The target was a bacterial type II toxin-antitoxin system RelE/ParE family toxin.

Target sequence: MPQIIISAKATRDLKNIREYLLQFNAEAAQKAAVTIIEATNQILTHPMIGKPLEDVPEYREIVRPFGSGSYTIRYRVNFDKIIILGIKHSKEKALYTL

Starting antibody Fv, with heavy (HC) and light (LC) chains each numbered sequentially: VH: QVQLVQSGAEVKKPGSSVKVSCKASGGFIKLLYVSWVRQAPGQGLEWMGWIAAFFGFDNYAQKFQGRVIITADESSNTAYMELNSLKSEDTAVYYCAKMLLIRRRGGPAVYIGALDIWGQGTMVTVSS VL: DIVLTQTPLSLPVSLGDQASISCRSSQSALQSDGDTYLHWYLQKPGQSPKLLIYKVSNRFSGVPDRFSGSGSGTDFTLKISRVEAEDLGVYFCSQKLEDMQLTFGAGTKLELK

Structure prediction before any mutation:
Amino acid sequence: MPQIIISAKATRDLKNIREYLLQFNAEAAQKAAVTIIEATNQILTHPMIGKPLEDVPEYREIVRPFGSGSYTIRYRVNFDKIIILGIKHSKEKALYTL
Amino acid sequence: QVQLVQSGAEVKKPGSSVKVSCKASGGFIKLLYVSWVRQAPGQGLEWMGWIAAFFGFDNYAQKFQGRVIITADESSNTAYMELNSLKSEDTAVYYCAKMLLIRRRGGPAVYIGALDIWGQGTMVTVSS
Amino acid sequence: DIVLTQTPLSLPVSLGDQASISCRSSQSALQSDGDTYLHWYLQKPGQSPKLLIYKVSNRFSGVPDRFSGSGSGTDFTLKISRVEAEDLGVYFCSQKLEDMQLTFGAGTKLELK
């Protein structure tokens, strides 16, 4: 089983997601936690499951449905380690493109 | 397979504190929901609280609110339970246990509150 | 404040007997999502508890099919069709509440006559 490292950015992303969702209800925050934990376990089981990024092919992304959008987990594989680089919701990205 | 190994037995005086450790192997403590359950001699099981460190969630039984602190350390892959202001009635075996995550049909998985992997227990004796 | 009441507190048996243990919840255990999070554990002498049944009737991995769980609402039952020596110990029911709190019944000791 590969080791997992959570980057400082991913740690902050998780905190922001939790704080945002708790403003609405604890159930939504619980479901987000489950979605992201399951996706992380899939990456640990199948490190090459994510799509390589065009600009940085060492980086990979996995997308999982949540609410009316999705969460994207960006990571890289470094031999026997998996580094979680960031976690982002699709609605956040859509708002930035407007 | 996840395994949970706890620290050794402790003898404490009333008014002191105890910190019991729970080290994970075969998995990452941060990705688990870890519960703490105690059992006084000859008595039943009593839930104390749980932590889900990855998202920073915790939950405490009201009886222990303010006296128990549950934490997790990623670097050592270890969860901790600290119980303060010990009394003789706190004499018990303290267990850590992992919460079971079950996939539901047509939806995301759910933490169901069942505890599927248990540590071996840590006897804490509080006596004057 | 949900209380799980187990009966009997002690159940003397002979090997090969059927055994039935009751767990009653002080309020309906059906949650708002339509599921019931009631579970059963066995604790053998000197050991940690082990999960037997989750969500009323689902056997956990490695649990023999002589164990079965049933019930709904407030009333739940664990049955053992033919008691073996390895089944002796204390049985606990447990429930996850809507707020993710956990609670346990007081236990039922399955012991030889």

All structures and effects on binding described here were computed, and none has been tested by experiment.

Round 1 changed HC Gly56 to Pro, and predicted binding was much weaker. The glycine, in CDR-H2, had only grazed target Arg18, yet the variant could not be placed reliably on the target. Proline restricts the backbone, so this loop may depend on a shape that glycine adopts easily.

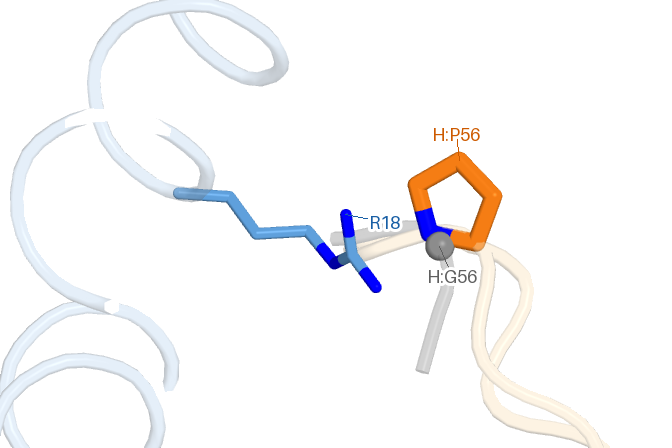
HC Gly56 to Pro beside target Arg18, with the old side chain in gray, the new one in orange and target residues in blue. Each close-up shows one of several predicted models, with close polar atoms joined by dashes; the text follows the consensus of the predictions, so the two can differ.

Round 2 paired HC Leu31 to Asp with HC Tyr33 to Ile, and the modelled interaction got far weaker. In CDR-H1, Leu31 had rested on target Thr40, while Tyr33 lay against target Gln30 and hydrogen-bonded to it. No dependable pose emerged. Either the new charge or the missing ring and hydroxyl could have been responsible.

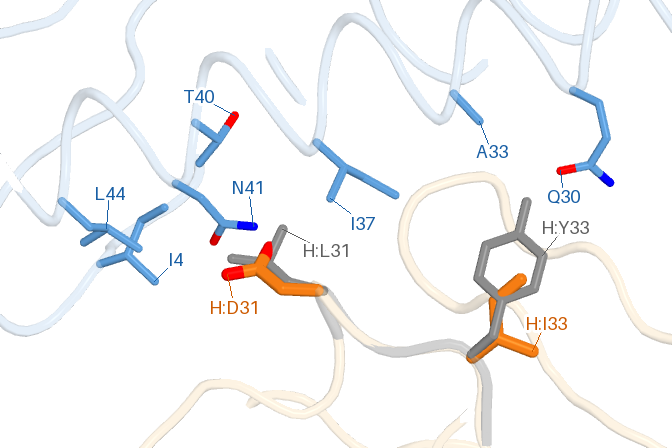
HC Leu31 to Asp and Tyr33 to Ile, overlaid on the earlier pose near target Gln30, Ile37 and Thr40.

In round 3, HC Phe28 to Leu was expected to hurt. This CDR-H1 ring had covered target Met1, Gln3, Ile4 and Leu44. Leucine retained only Ile4 and Leu44, suggesting it was too small to span the patch. LC Met100 gained a contact with target Gln30, evidently without making up the difference.

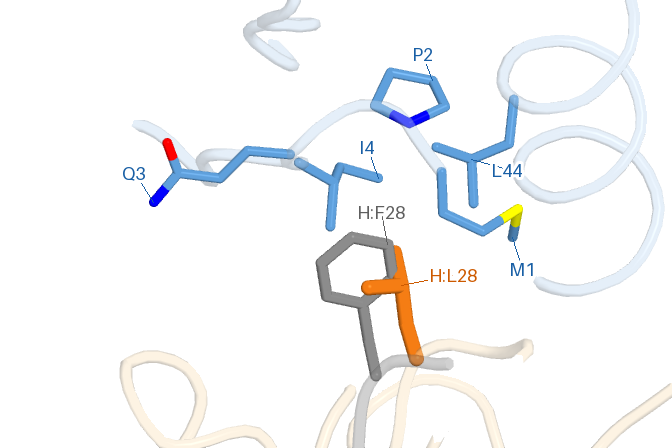
HC Phe28 to Leu near target Met1, Gln3, Ile4 and Leu44.

Round 4 combined HC Gly26 to Asp, Leu31 to Met and Phe57 to Ile, which were predicted to diminish binding sharply. Gly26 had no consistent contact and Leu31 touched target Thr40, whereas Phe57 in CDR-H2 lay across target Arg18, Ala29, Gln30 and Ala33. Losing that broad ring was a plausible cause, but the variant's pose was too uncertain to tell.

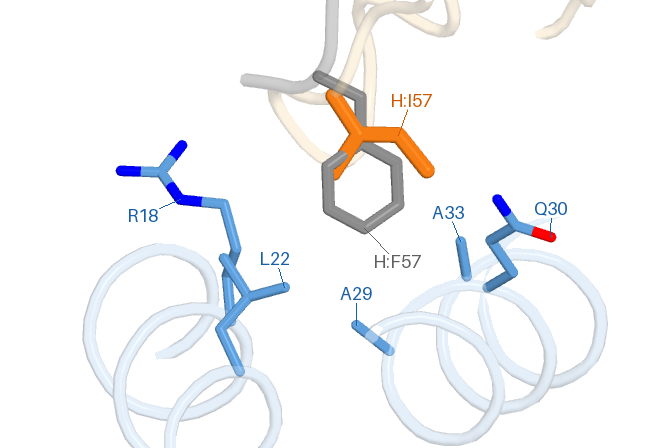
HC Phe57 to Ile near target Arg18, Ala29, Gln30 and Ala33.

HC Phe54 to Trp and Phe57 to Leu, in round 5, were far inferior by the score. Phe54 in CDR-H2 had sat among target Ile6, Leu14, Ile36 and Ile37, all hydrophobic. Again the model found no convincing pose. Tryptophan may have crowded that site, or leucine may have covered too little at position 57.

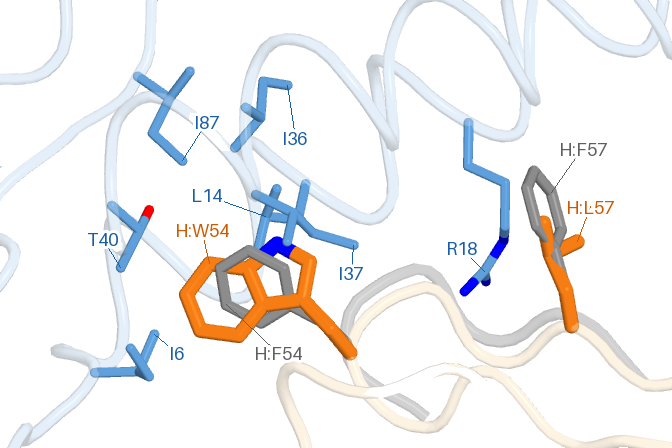
HC Phe54 to Trp and Phe57 to Leu near target Ile6, Leu14, Arg18 and Ile36.

Round 6 changed HC Phe28 to Tyr, and predicted binding was stronger. The ring stayed on target Met1, Ile4 and Leu44, giving up Gln3 but adding a hydrogen bond to the backbone of target Pro2. Tyrosine probably suited this spot by preserving the coverage that leucine lacked while offering a hydroxyl at the edge. This became the running best.

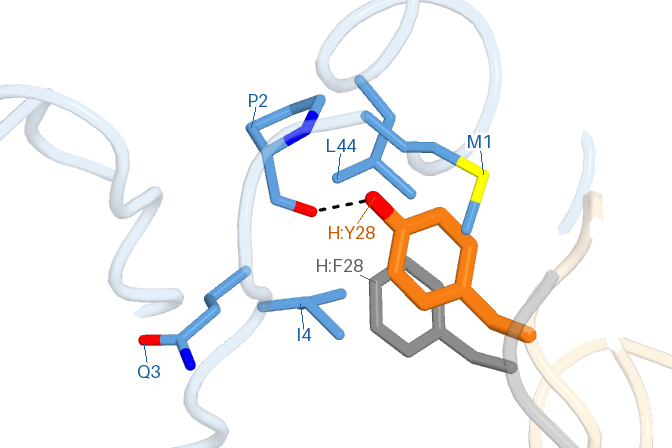
HC Phe28 to Tyr near target Met1, Pro2, Ile4 and Leu44.

With HC Arg103 to Leu in round 7, the modelled interaction got much weaker. This CDR-H3 arginine had formed a salt bridge with target Glu38, which leucine cannot do. The variant had no reliable pose, consistent with the charge pair helping to anchor the loop.

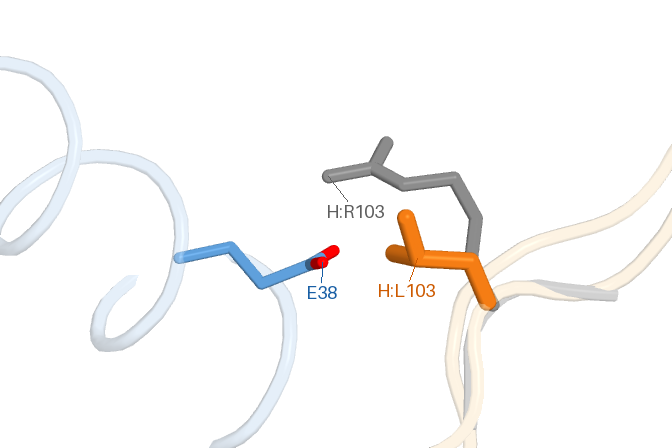
HC Arg103 to Leu, overlaid on the earlier pose beside target Glu38.

Round 8 tried HC Gly56 to Glu, which was expected to hurt badly. Where glycine had made little contact, glutamate leaned on target Arg18 and formed a salt bridge. However, HC Phe54 traded target Thr40 for Ile37, HC Phe57 lost target Ala33, and HC Tyr28 lost target Met1. Taken with the proline result, this suggested that glycine's backbone freedom mattered more than an added charge pair.

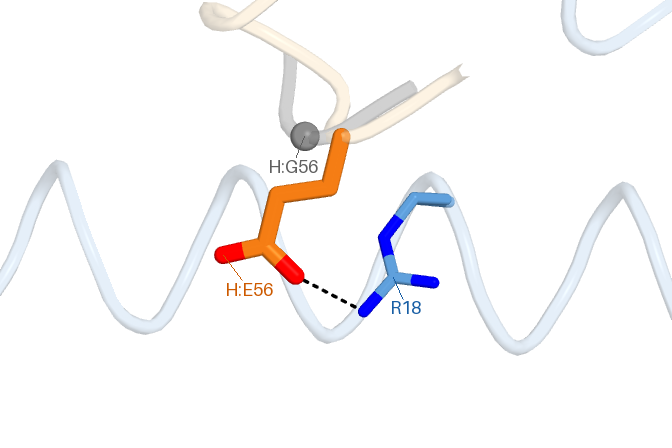
HC Gly56 to Glu beside target Arg18.

Round 9 made three CDR-H3 edits, HC Pro108 to Gly, Val110 to Ala and Ile112 to Leu, and was inferior by the score. None of the original residues held a consistent contact, and of the new ones only Ala110 brushed target Val34. HC Leu101 lost target Val34 and HC Phe57 lost target Leu22, so the cost may have come indirectly through loop shape.

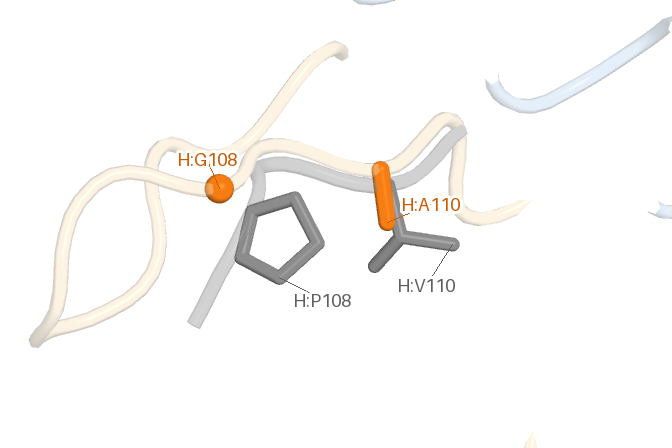
HC Val110 to Ala and Pro108 to Gly, with no target residue close enough to draw.

In round 10, HC Gly26 to Arg, Phe55 to Gly and Leu101 to Val left predicted binding far weaker. Gly26 had only skimmed target Met1, and Leu101 had touched target Val34 and Glu38. Phe55 in CDR-H2 had been nestled against target Leu14, Ile17, Arg18, Ala32, Ala33 and Ile36. Emptying that largely hydrophobic site seemed the likeliest problem, though no trustworthy pose was available to check.

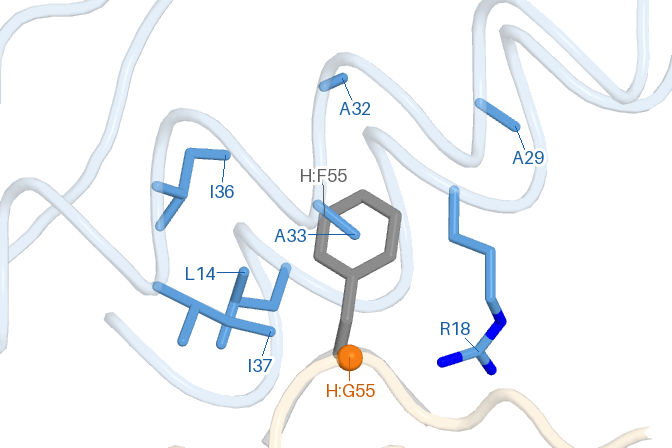
HC Phe55 to Gly near target Leu14, Arg18, Ala33 and Ile36.

Round 11 brought HC Ala52 to Gln and Phe55 to Leu, together predicted to boost binding. Gln52 reached target Ile37, where alanine had made no lasting contact. Leu55 covered less than phenylalanine but kept target Leu14, Ile17 and Ala33, plus the backbone hydrogen bond with Arg18. HC Tyr33, Trp50 and Phe57 gained contacts with target Val34, Gln30 and Leu21, respectively. The loop may have seated better, though neither edit could be credited alone. Both joined the running best.

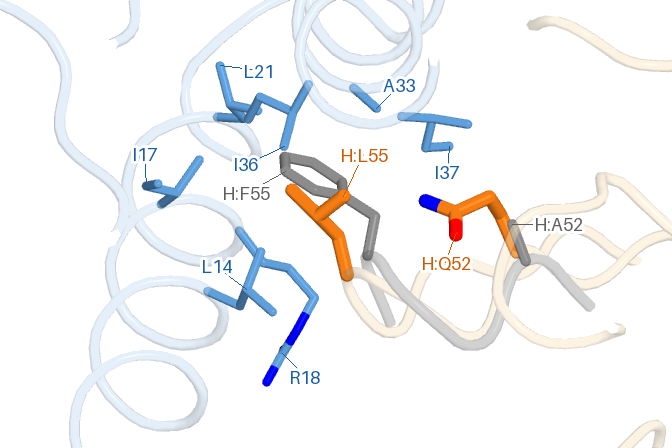
HC Phe55 to Leu and Ala52 to Gln near target Leu14, Ile17, Ala33 and Ile37.

HC Phe54 to Leu and LC Asp99 to Glu made up round 12, and the modelled interaction got far weaker. Leu54 kept target Leu14 and Ile36 and gained Ile37, but lost Ile6 and Thr40. HC Tyr33 and Leu55 also shed contacts. The CDR-L3 edit only removed a glancing contact with target Ala26, so the missing ring was the more likely cause.

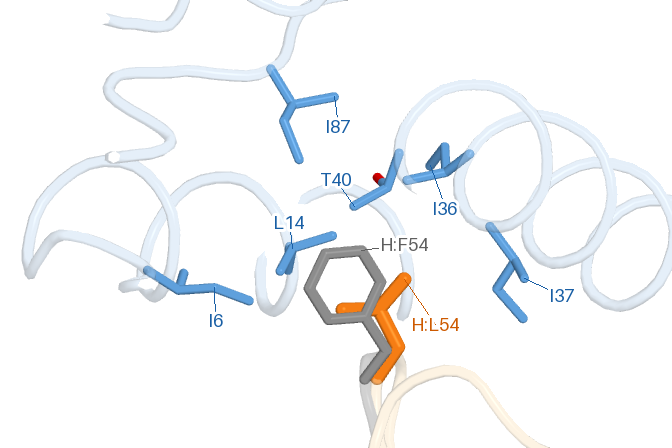
HC Phe54 to Leu near target Ile6, Leu14, Ile36 and Thr40.

Round 13 combined HC Leu101 to Ile, HC Val110 to Ala and LC Asp99 to Ser, and was superior by the score. Ile101 stayed on target Glu38 but lost Val34. As before, HC position 110 just brushed target Val34, and LC position 99 target Ala26. These contacts did not explain the gain. All three edits were carried into the running best.

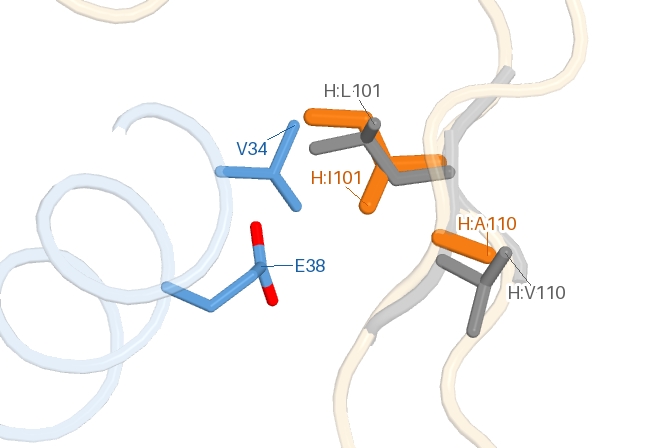
HC Leu101 to Ile and Val110 to Ala near target Val34 and Glu38.

For round 14, HC Phe54 to Met, HC Ile101 to Val and LC Gln31 to Tyr were predicted to diminish binding. Met54 held target Leu14 and Thr40 but lost Ile6 and Ile37, perhaps because a flexible chain filled the site less well than a ring. Val101 kept target Glu38. In CDR-L1, Tyr31 lay against target Glu27, which glutamine had scarcely reached, while LC Asp33 lost its salt bridge to target Lys31.

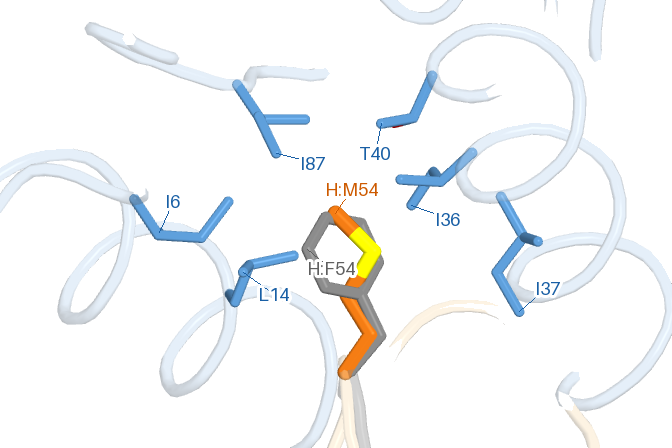
HC Phe54 to Met near target Ile6, Leu14, Ile37 and Thr40.

Round 15 introduced HC Gln52 to Ala, Phe54 to Leu and Arg104 to Asp, and predicted binding was much weaker. Ala52 gave up target Ile37, and Leu54 again missed target Ile6 and Thr40. Position 104 had no regular contact with either side chain, but HC Arg103 now sat near the like-charged target Arg64. Thinner CDR-H2 packing was a plausible explanation, although the edits could not be separated.

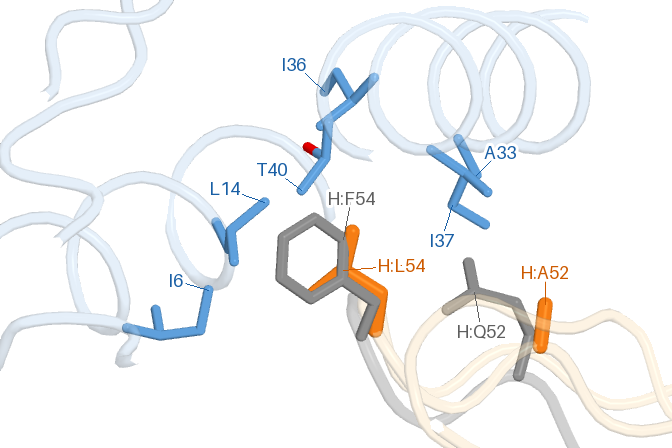
HC Phe54 to Leu and Gln52 to Ala near target Ile6, Leu14, Ile37 and Thr40.

The round 16 edits, HC Tyr28 to Lys, HC Ala109 to Pro and LC Ser99 to Arg, were expected to hurt substantially. Tyr28 had covered the patch around target Ile4, Ala109 had touched target Glu38, and Ser99 had grazed target Ala26. The variant could not be positioned with confidence. Lysine seemed a poor match for that greasy patch, but either other edit could have contributed.

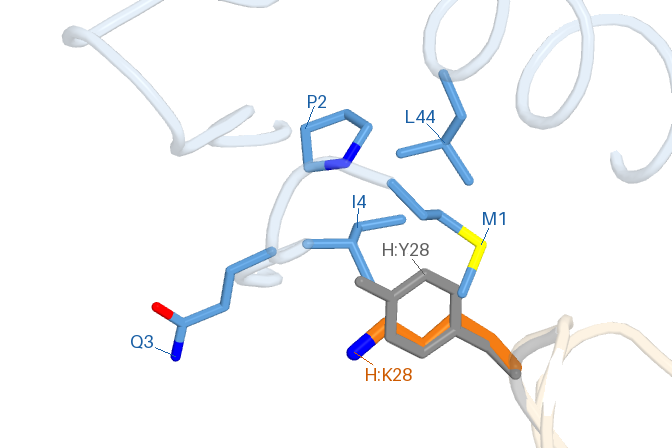
HC Tyr28 to Lys, overlaid on the earlier pose near target Met1, Pro2, Ile4 and Leu44.

Round 17 changed HC Phe57 to Leu alone, and the modelled interaction got much weaker. Leucine kept target Arg18 and Gln30 and picked up Ala29, but lost Leu21, Leu22 and Ala33. HC Tyr33 and Leu55 lost contacts too. The ring's breadth appeared necessary to span this helical surface, which also fitted rounds 4 and 5.

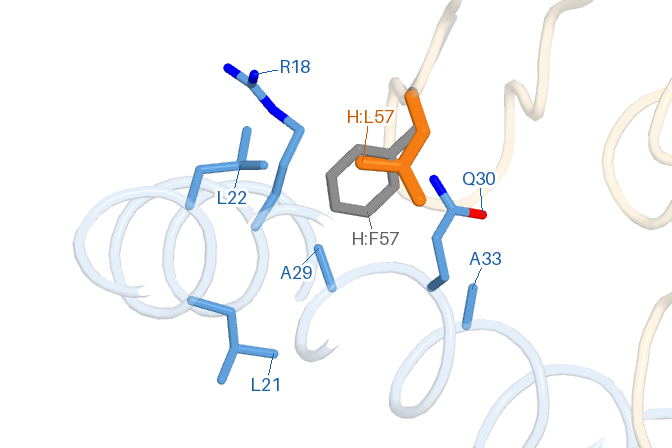
HC Phe57 to Leu near target Arg18, Leu21, Leu22 and Ala33.

In round 18, HC Ile101 to Tyr, LC Gln31 to Tyr and LC Ser32 to Asn were inferior by the score. Tyr101 still touched target Glu38. Both LC positions had barely reached target Glu27, but now Tyr31 lay against it and Asn32 hydrogen-bonded to it. As in round 14, which also included Tyr31, LC Asp33 lost its salt bridge to target Lys31, possibly outweighing the new contacts.

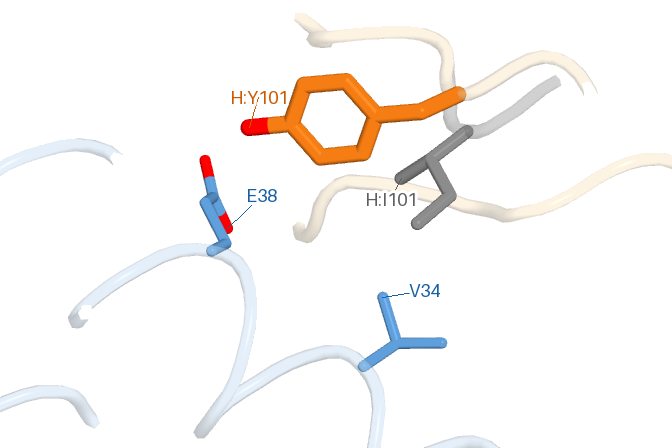
HC Ile101 to Tyr near target Val34 and Glu38.

The best design overall came from round 13. It carried HC Tyr28, Gln52, Leu55, Ile101 and Ala110 with LC Ser99. Its interface was modelled confidently, and its predicted binding was far stronger than the starting design's.

Final sequence: VH: QVQLVQSGAEVKKPGSSVKVSCKASGGYIKLLYVSWVRQAPGQGLEWMGWIQAFLGFDNYAQKFQGRVIITADESSNTAYMELNSLKSEDTAVYYCAKMLIIRRRGGPAAYIGALDIWGQGTMVTVSS VL: DIVLTQTPLSLPVSLGDQASISCRSSQSALQSDGDTYLHWYLQKPGQSPKLLIYKVSNRFSGVPDRFSGSGSGTDFTLKISRVEAEDLGVYFCSQKLESMQLTFGAGTKLELK

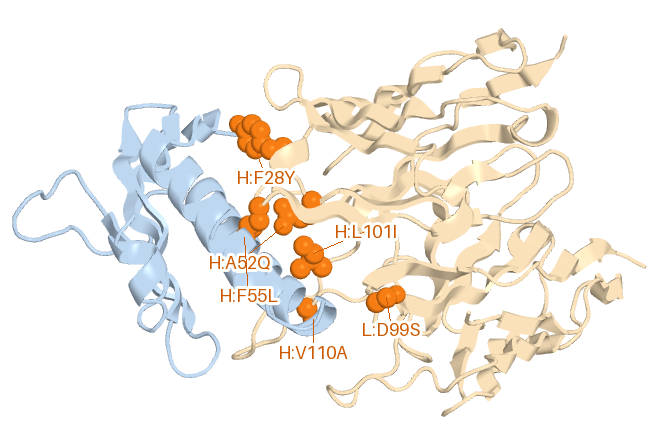
The whole final complex, with the target in pale blue, the binder in pale orange and side chains differing from the start as orange spheres.

The predictions favored a mostly hydrophobic grip by CDR-H2, with side chains sized to each site. That meant phenylalanine at HC 54 against target Ile6, Leu14, Ile37 and Thr40, and another at HC 57 across target Arg18, Leu21, Leu22 and Ala33. Between them, leucine sufficed at HC 55 when paired with Gln52, and glycine was preferred at HC 56.

Around that core, they favored tyrosine at HC 28, to cover target Ile4 and Leu44 and bond to the Pro2 backbone, and arginine at HC 103 opposite target Glu38. HC Tyr33 on target Gln30 and LC Asp33 near target Lys31 looked worth keeping, though neither was tested alone.

The changes to avoid, by these predictions, were replacing the rings at HC 28, 54 or 57 with non-aromatic side chains, stripping the side chain from HC 55, putting proline or glutamate at HC 56, and removing the charge at HC 103. New polar contacts with target Arg18 or Glu27 did not pay off when existing contacts were lost alongside them.